# Designing a minibinder against a bacterial GTP-binding protein

The binder covers a surface where a helix of the target lies beside a set of strands. Tyrosines and aliphatic side chains line this patch, with charged residues around its rim. The target is a GTP-binding protein from the Terrabacteria group, possibly just one domain of it, and the binder is a helical protein of 93 residues.

Target sequence: SMQYTFTTAIDRQLFYQFIMRLPDSVLRLKGFVTFRDLPEVTYEFQYAMGLPEYGIIDKEVPLTIVIIGESLDTNRLRNQLDMIQFT

Starting binder: MEFFEKHAENIEKLRRWLRGNPDEAEEILKQIKKLMRKGRLRAALKYLEKQSELFKILIKAARKAGFTEKQILFVIMMLISEFVAEEKHKKRQ

This is the structural model for those sequences.
């Protein structure tokens, strides 16, 4: 497994692209994100067995996602997340 | 990446359509989840295409960009799920 923490709100479309292109080695993804177009809302995002779900929380939490899978290419995933983080 | 930039207008039109049709958005999400749990990806895509011309346009563009049916459904589910969550949150305010 691996985890990644965003330091700020991210681009919604870039996050979609990351999720849309997740390799089959990713089995579960869970965490919290904030998007630049609606920064006052923090989403709880869950992905398991090919099904995404969003929820909204009203509390401040670390913007951390955890990625769980088999034979993860963590360097590639981290690089992709870094591109989202610093764009 | 280039796909979302080129088709940002259609995605935004879909978001506006969802805002005008919140009860339908919830029903669409329920139906897609049901079909996907049964492994019926093609049926889920055909269901979406019947709901709005914008789904047809988005699905066609994603196929041309090389996305699989699973990937296409995943992104569409994300868009609708975000909208439904946002609508429910607004009502609790």
């Amino acid at each position: 497994s691996m985890q990644y923490t965003f330091t700020t709100a991210i681009d919604r479309q870039l996050f979609y692209q990351f999720i849309m292109r997740l390799p089959d080695s990713v089995l579960r993804l869970k965490g919290f994100v904030t998007f630049r177009d609606l920064p006052e809302v923090t989403y709880e995002f869950q992905y398991a067995m090919g099904l995404p779900e969003y929820g909204i929380i009203d509390k401040e939490v670390p913007l951390t996602i955890v990625i769980i899978g088999e034979s993860l290419d963590t360097n590639r995933l981290r690089n992709q997340l870094d591109m989202i983080q610093f764009t | 990446m280039e796909f979302f930039e080129k088709h940002a207008e259609n995605i935004e039109k879909l978001r506006r359509w969802l805002r005008g049709n919140p009860d339908e958005a919830e029903e669409i999400l329920k139906q897609i989840k049901k079909l996907m749990r049964k492994g019926r990806l093609r049926a889920a895509l055909k269901y979406l295409e019947k709901q709005s011309e914008l789904f047809k346009i988005l699905i066609k563009a994603a196929r041309k960009a090389g996305f699989t049916e699973k990937q296409i459904l995943f992104v569409i589910m994300m868009l609708i799920s975000e909208f439904v969550a946002e609508e429910k949150h607004k009502k609790r305010q």

All structures and binding effects here are model predictions, and experiments might show something different. Each round mutates the running best, initially the starting binder, and is compared with it.

## Helix 5 and the N-terminus

Q: In round 1, what does Glu82Asp + His89Asn do in the binder's helix 5?

A: Predicted affinity decreases. Originally, Glu82 forms a salt bridge with the target's Arg12 and hydrogen-bonds to its Tyr16 and Tyr54, while His89 touches target Ile56 and Asp58. The shorter replacements may not reach these partners, but the variant cannot be placed reliably on the target, and neither mutation can be singled out.

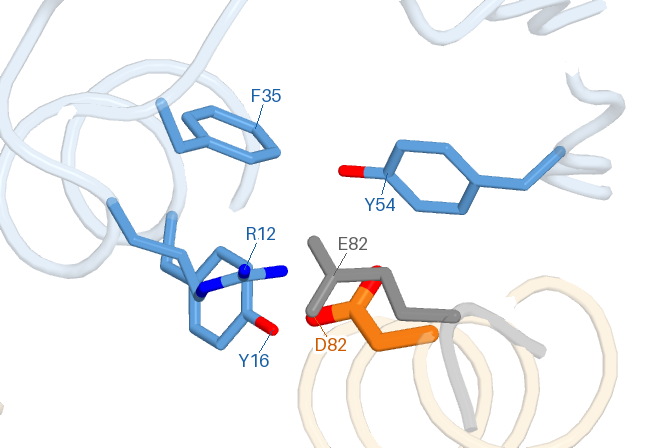
Glu82Asp near Arg12, Tyr16 and Tyr54, with the variant overlaid on the earlier pose, the old side chain gray, the new one orange and target residues blue. The close-ups each come from a single predicted structure, whose polar contacts are dashed; the text counts only contacts that most of the models share.

Q: Round 2 tries Met1Leu at the binder's N-terminus; what follows?

A: The design ranks about the same. Leucine keeps methionine's hydrophobic contact with target Leu14 but loses the packing and backbone hydrogen bond with Gln17, which therefore seem dispensable here.

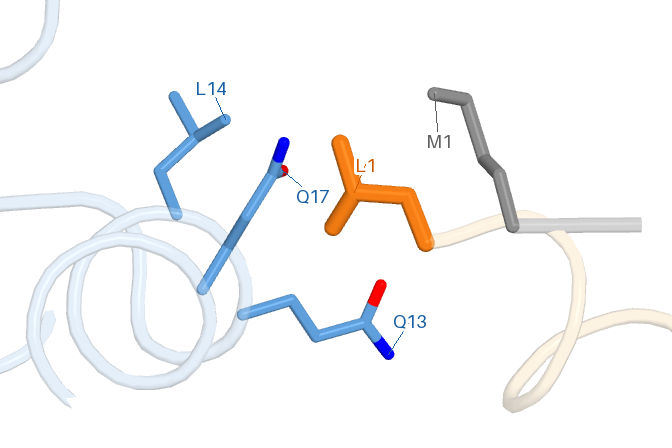
Met1Leu near target Gln13, Leu14 and Gln17, with the old binder overlaid on the new pose.

## Helices 1 and 2 and the strand edge

Q: How does Arg15Leu + Arg37Glu fare in round 3?

A: Predicted binding is essentially unchanged. Leu15 removes a positive charge from helix 1, near the target's Arg12, but makes no lasting contact. In helix 2, Glu37 rests against target Leu51 as arginine did. Either both mutations matter little or their effects cancel.

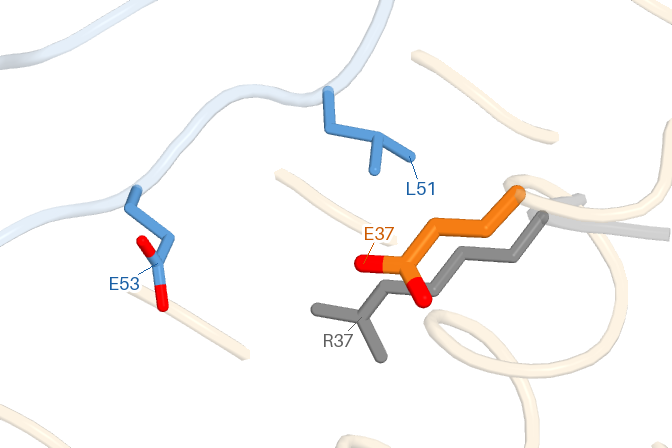
Arg37Glu beside target Leu51 and Glu53.

Q: What about Arg37Tyr + Ser81Lys, in round 4?

A: The pair is predicted to weaken binding. Arg37 originally lies against target Leu51, and Ser81 in helix 5 hydrogen-bonds to the backbone of target Tyr54. A long lysine may not fit where serine does, but with no dependable model of this complex, the cause remains open.

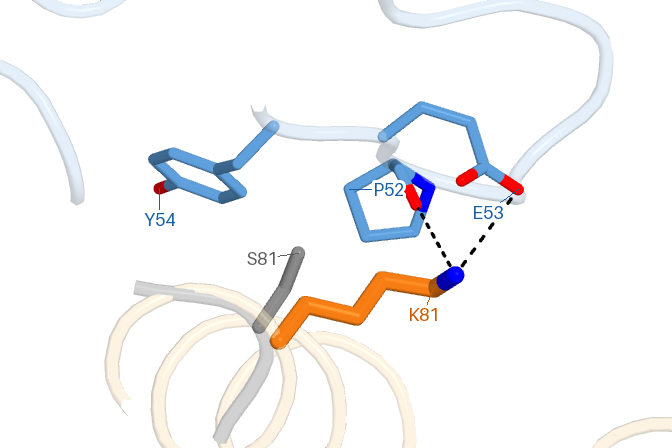
Ser81Lys beside target Pro52, Glu53 and Tyr54.

Q: Does Leu18Met, in helix 1, matter in round 5?

A: The predicted effect is neutral. Neither hydrophobic side chain stays in contact with the target.

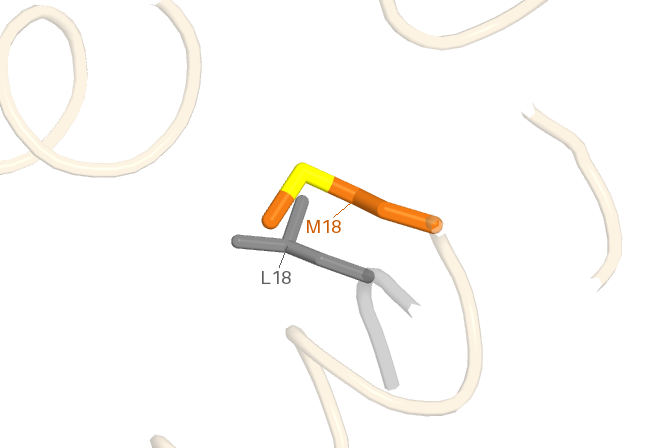
Leu18Met, with no target residue near enough to be drawn.

Q: What happens with Met1Asn in round 6?

A: Predicted affinity increases, and this becomes the running best. Polar Asn1 gives up methionine's contacts with target Leu14 and Gln17 and only grazes Arg21. The binder's Glu2 now lies against Gln17, while its Met78 loses touch with target Phe45. The N-terminus seems to rearrange, but these contacts do not clearly explain the gain.

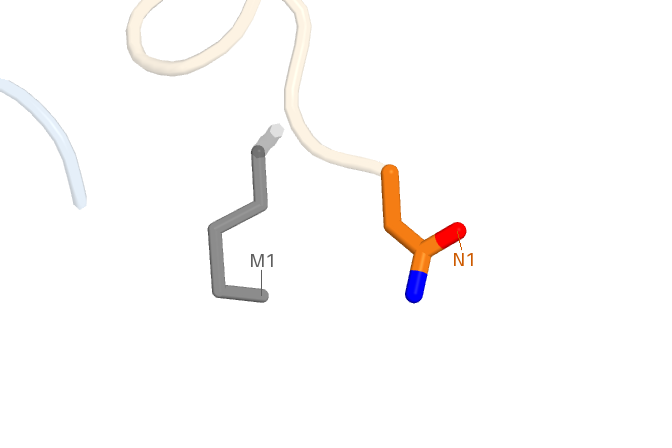
Met1Asn, with the old binder overlaid on the new pose and no target residue near enough to be drawn.

## Around the target's tyrosines

Q: With Asn1 in place, what does Met36Ala + Glu82Met do in round 7?

A: It ranks worse. In helix 2, Ala36 retains little of methionine's contact with target Leu51. Met82 nestles among the target's Tyr16, Phe35, Tyr43 and Tyr54, but cannot form glutamate's salt bridge to Arg12 and loses the hydrogen bond to Tyr16. Either mutation could account for the decline.

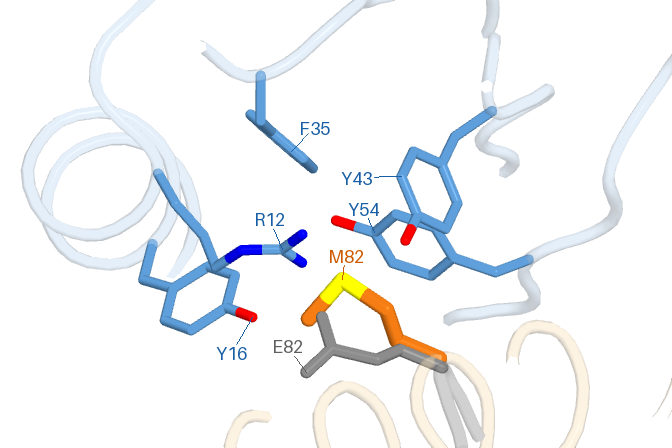
Glu82Met among target Arg12, Tyr16, Phe35, Tyr43 and Tyr54.

Q: And Glu82Ile on its own, in round 8?

A: It is predicted to impair binding. Isoleucine still touches target Tyr16 and Tyr54, but the polar bonds to Arg12 and Tyr16 disappear, as does a salt bridge between binder Arg37 and target Glu53. A branched, nonpolar side chain probably fills this partly polar space without satisfying its neighbours.

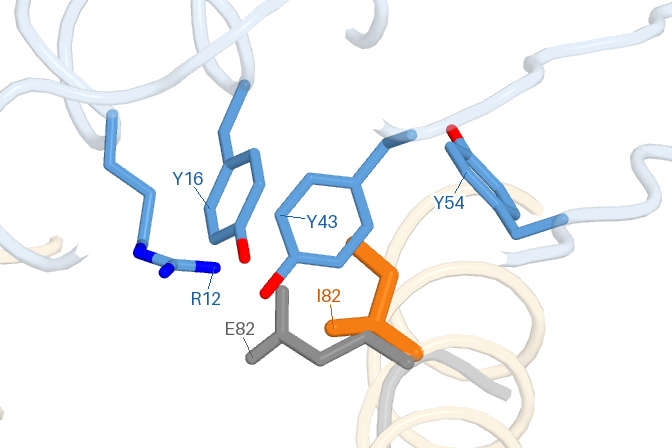
Glu82Ile among target Arg12, Tyr16, Tyr43 and Tyr54.

Q: Round 9 brings Glu86Met, one turn further along helix 5; what is the result?

A: Predicted affinity holds steady. Methionine gives up glutamate's hydrogen bond and packing with target Tyr43, keeps Ile56 and reaches Val41. The added hydrophobic contact may offset the lost polar one.

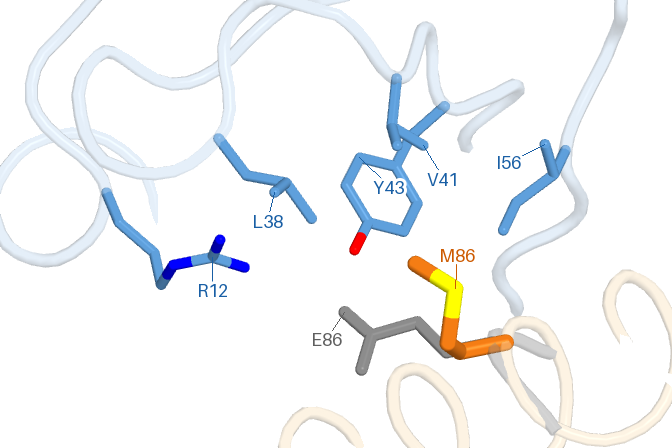
Glu86Met near target Val41, Tyr43 and Ile56.

Q: What comes of Phe4Leu + Glu82Thr in round 10?

A: The predicted effect is negative. In the running best, Phe4 of helix 1 sits against target Gln13 and Tyr16, and Glu82 binds Arg12 and Tyr16. Shrinking both might loosen the hold on the target's helix, but the variant's placement is too uncertain to tell.

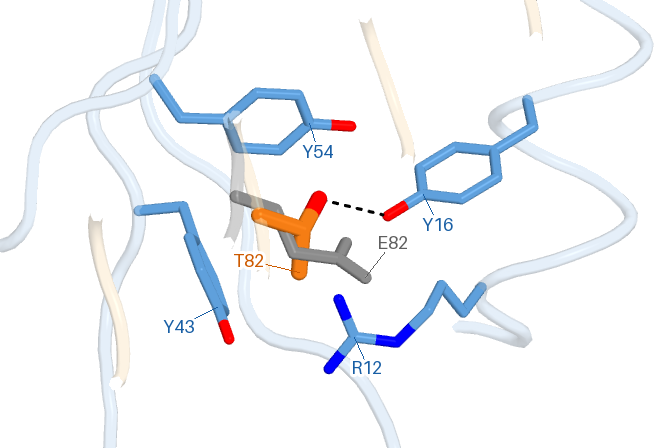
Glu82Thr near target Arg12, Tyr16, Tyr43 and Tyr54.

## The two ends of the binder and the strands

Q: In round 11, how does His89Tyr perform near the end of helix 5?

A: It ranks level with the running best. Tyrosine keeps the contact with target Ile56 and drops histidine's hydrogen bond to Asp58, suggesting that this bond contributes little.

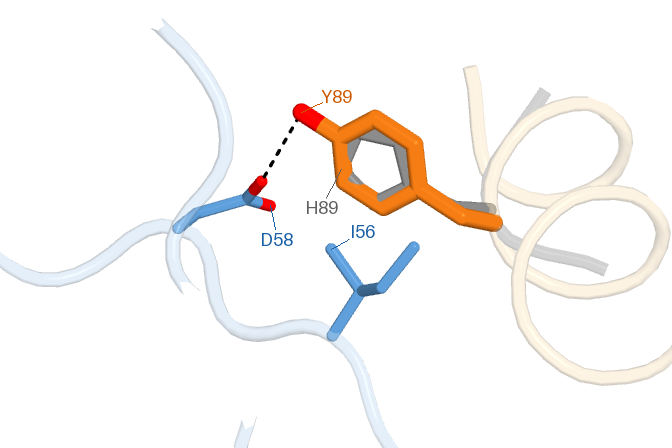
His89Tyr beside target Ile56 and Asp58.

Q: What does Glu2Asn + Glu5Val do to helix 1 in round 12?

A: No real change in binding is predicted. Asn2 stays against target Gln17 but loses glutamate's salt bridge to Arg21. Val5 touches target Gln13, whereas Glu5 has no consistent partner. Gains and losses at this edge may balance.

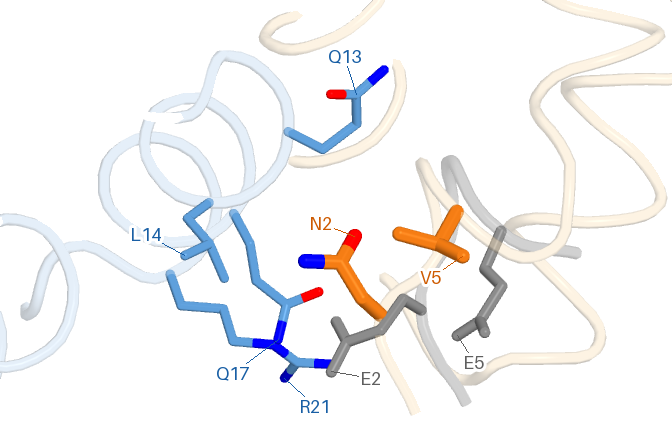
Glu2Asn + Glu5Val near target Gln13, Leu14, Gln17 and Arg21.

Q: How does Met78Gln + His89Tyr turn out in round 13?

A: It is predicted to strengthen binding and becomes the running best. Like methionine, Gln78 lies against the target's Tyr16 and Tyr54 from the middle of helix 5. It makes less contact with Pro52, but its amide adds a hydrogen bond to Tyr54. Tyr89 again rests on target Ile56. Since His89Tyr alone is neutral, the gain probably comes from glutamine, although the two could cooperate.

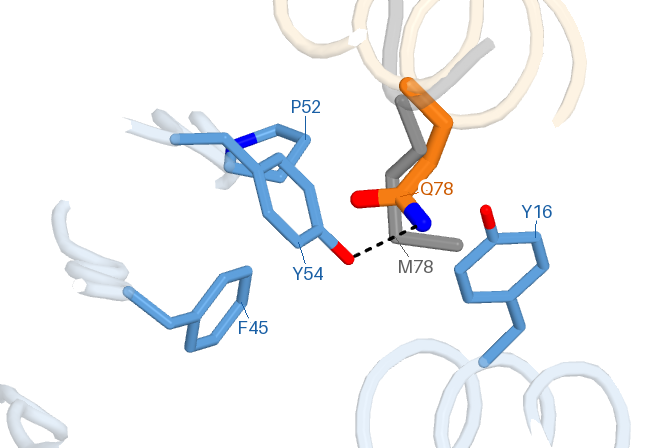
Met78Gln among target Tyr16, Phe45, Pro52 and Tyr54.

Q: With Asn1, Gln78 and Tyr89 carried forward, what does Arg92Val do in round 14?

A: Predicted affinity decreases. From the tip of helix 5, Arg92 hydrogen-bonds to the backbone of target Ile56 and forms a salt bridge with Asp58. Short, uncharged valine does neither and falls out of contact, which likely explains the drop.

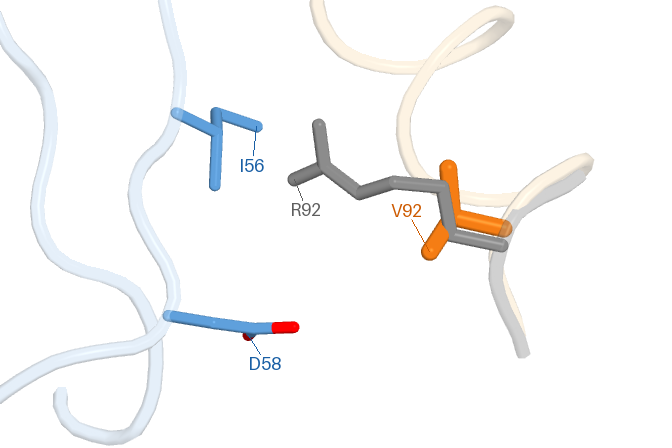
Arg92Val near target Ile56 and Asp58.

## The target's helix and strand edge

Q: Round 15 combines Gln71Glu + Glu82Gly in helix 5; what happens?

A: Predicted affinity increases greatly, and both mutations join the running best. Gln71 only brushes target Met20, whereas Glu71 packs against it and forms a salt bridge with Arg21. Gly82 gives up the bonds to Arg12 and Tyr16 and only skims the target's tyrosines. Binder Phe3 and Phe67 also gain contact with Met20, and Lys70 pairs with target Asp24.

Glutamate at 82 is thus not indispensable. Removing the side chain may let the helix settle differently, as aspartate, methionine, isoleucine and threonine perhaps cannot, or Glu71 may outweigh a loss. Neither mutation is tested alone.

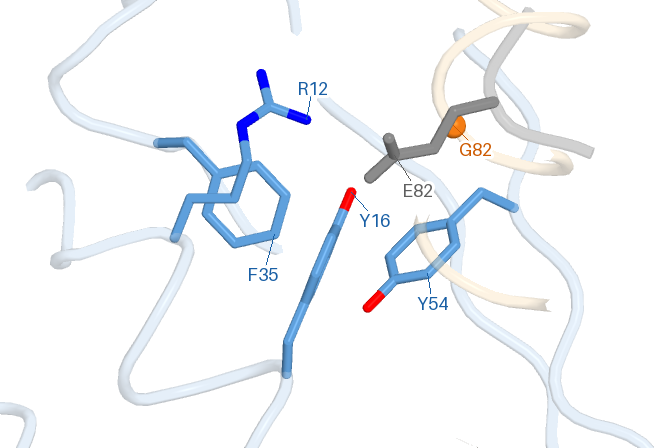
Glu82Gly near target Arg12, Tyr16, Phe35 and Tyr54.

Q: What is the effect of Lys33Tyr, in helix 2, in round 16?

A: The design ranks far worse. Lys33 lies along target Leu51 and forms a salt bridge with Glu53. Tyrosine keeps Leu51 and hydrogen-bonds to the backbone of Pro52, but loses Glu53. Distant contacts vanish too, including binder Phe4 with Tyr16 and Arg92 with Ile56, so the lysine may help position the whole binder.

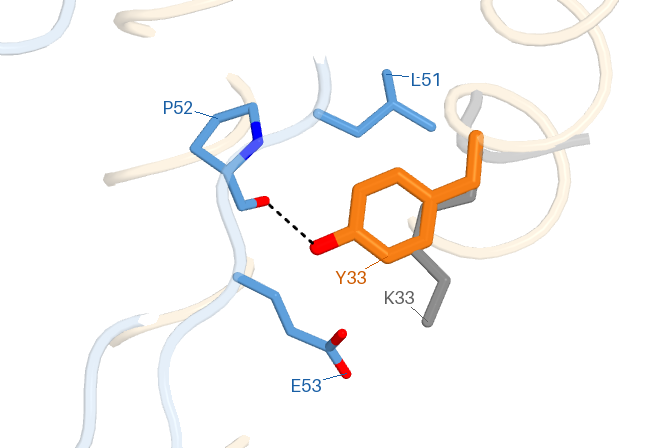
Lys33Tyr beside target Leu51, Pro52 and Glu53.

## The complete interface

The best design overall comes from round 15 and carries Met1Asn + Gln71Glu + Met78Gln + Glu82Gly + His89Tyr. It ranks far better than the starting binder, and its interface is predicted with confidence.

Final binder: NEFFEKHAENIEKLRRWLRGNPDEAEEILKQIKKLMRKGRLRAALKYLEKQSELFKILIKAARKAGFTEKEILFVIMQLISGFVAEEKYKKRQ

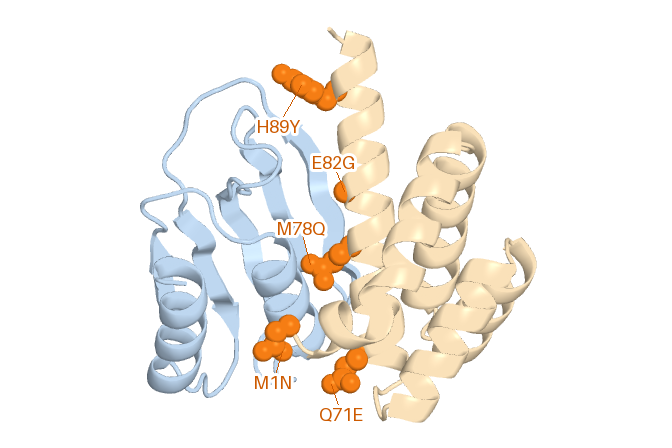
The whole final complex, with the target pale blue, the binder pale orange and side chains that differ from the start as orange spheres.

## What this target wants from a binder

The predictions favor a hydrophobic centre with well-placed polar groups. Binder Phe3, Phe67, Phe74 and Val75 cover target Met20, Phe4 and Leu79 meet Tyr16, and Met36 and Met77 cover Leu51, though these positions are not tested individually. At 78, glutamine appears preferable to methionine, packing among the target's tyrosines while hydrogen-bonding to Tyr54 and the Tyr16 backbone.

Around the rim, the predictions favor complementary charges. Binder Lys33 facing Glu53 and Arg92 facing Asp58 have the clearest support. The best design also pairs its Glu71 with Arg21, Lys70 with Asp24 and Glu86 with Arg12. Asparagine is favored at position 1, while 18, 86 and 89 tolerate the substitutions tried.

The predictions argue against tyrosine at 33, valine at 92 and isoleucine at 82. Aspartate, methionine and threonine at 82, and lysine in place of Ser81, are suspect but appear only alongside other mutations. The favored choice at 82 is glycine, with the evidence limited to its pairing with Glu71.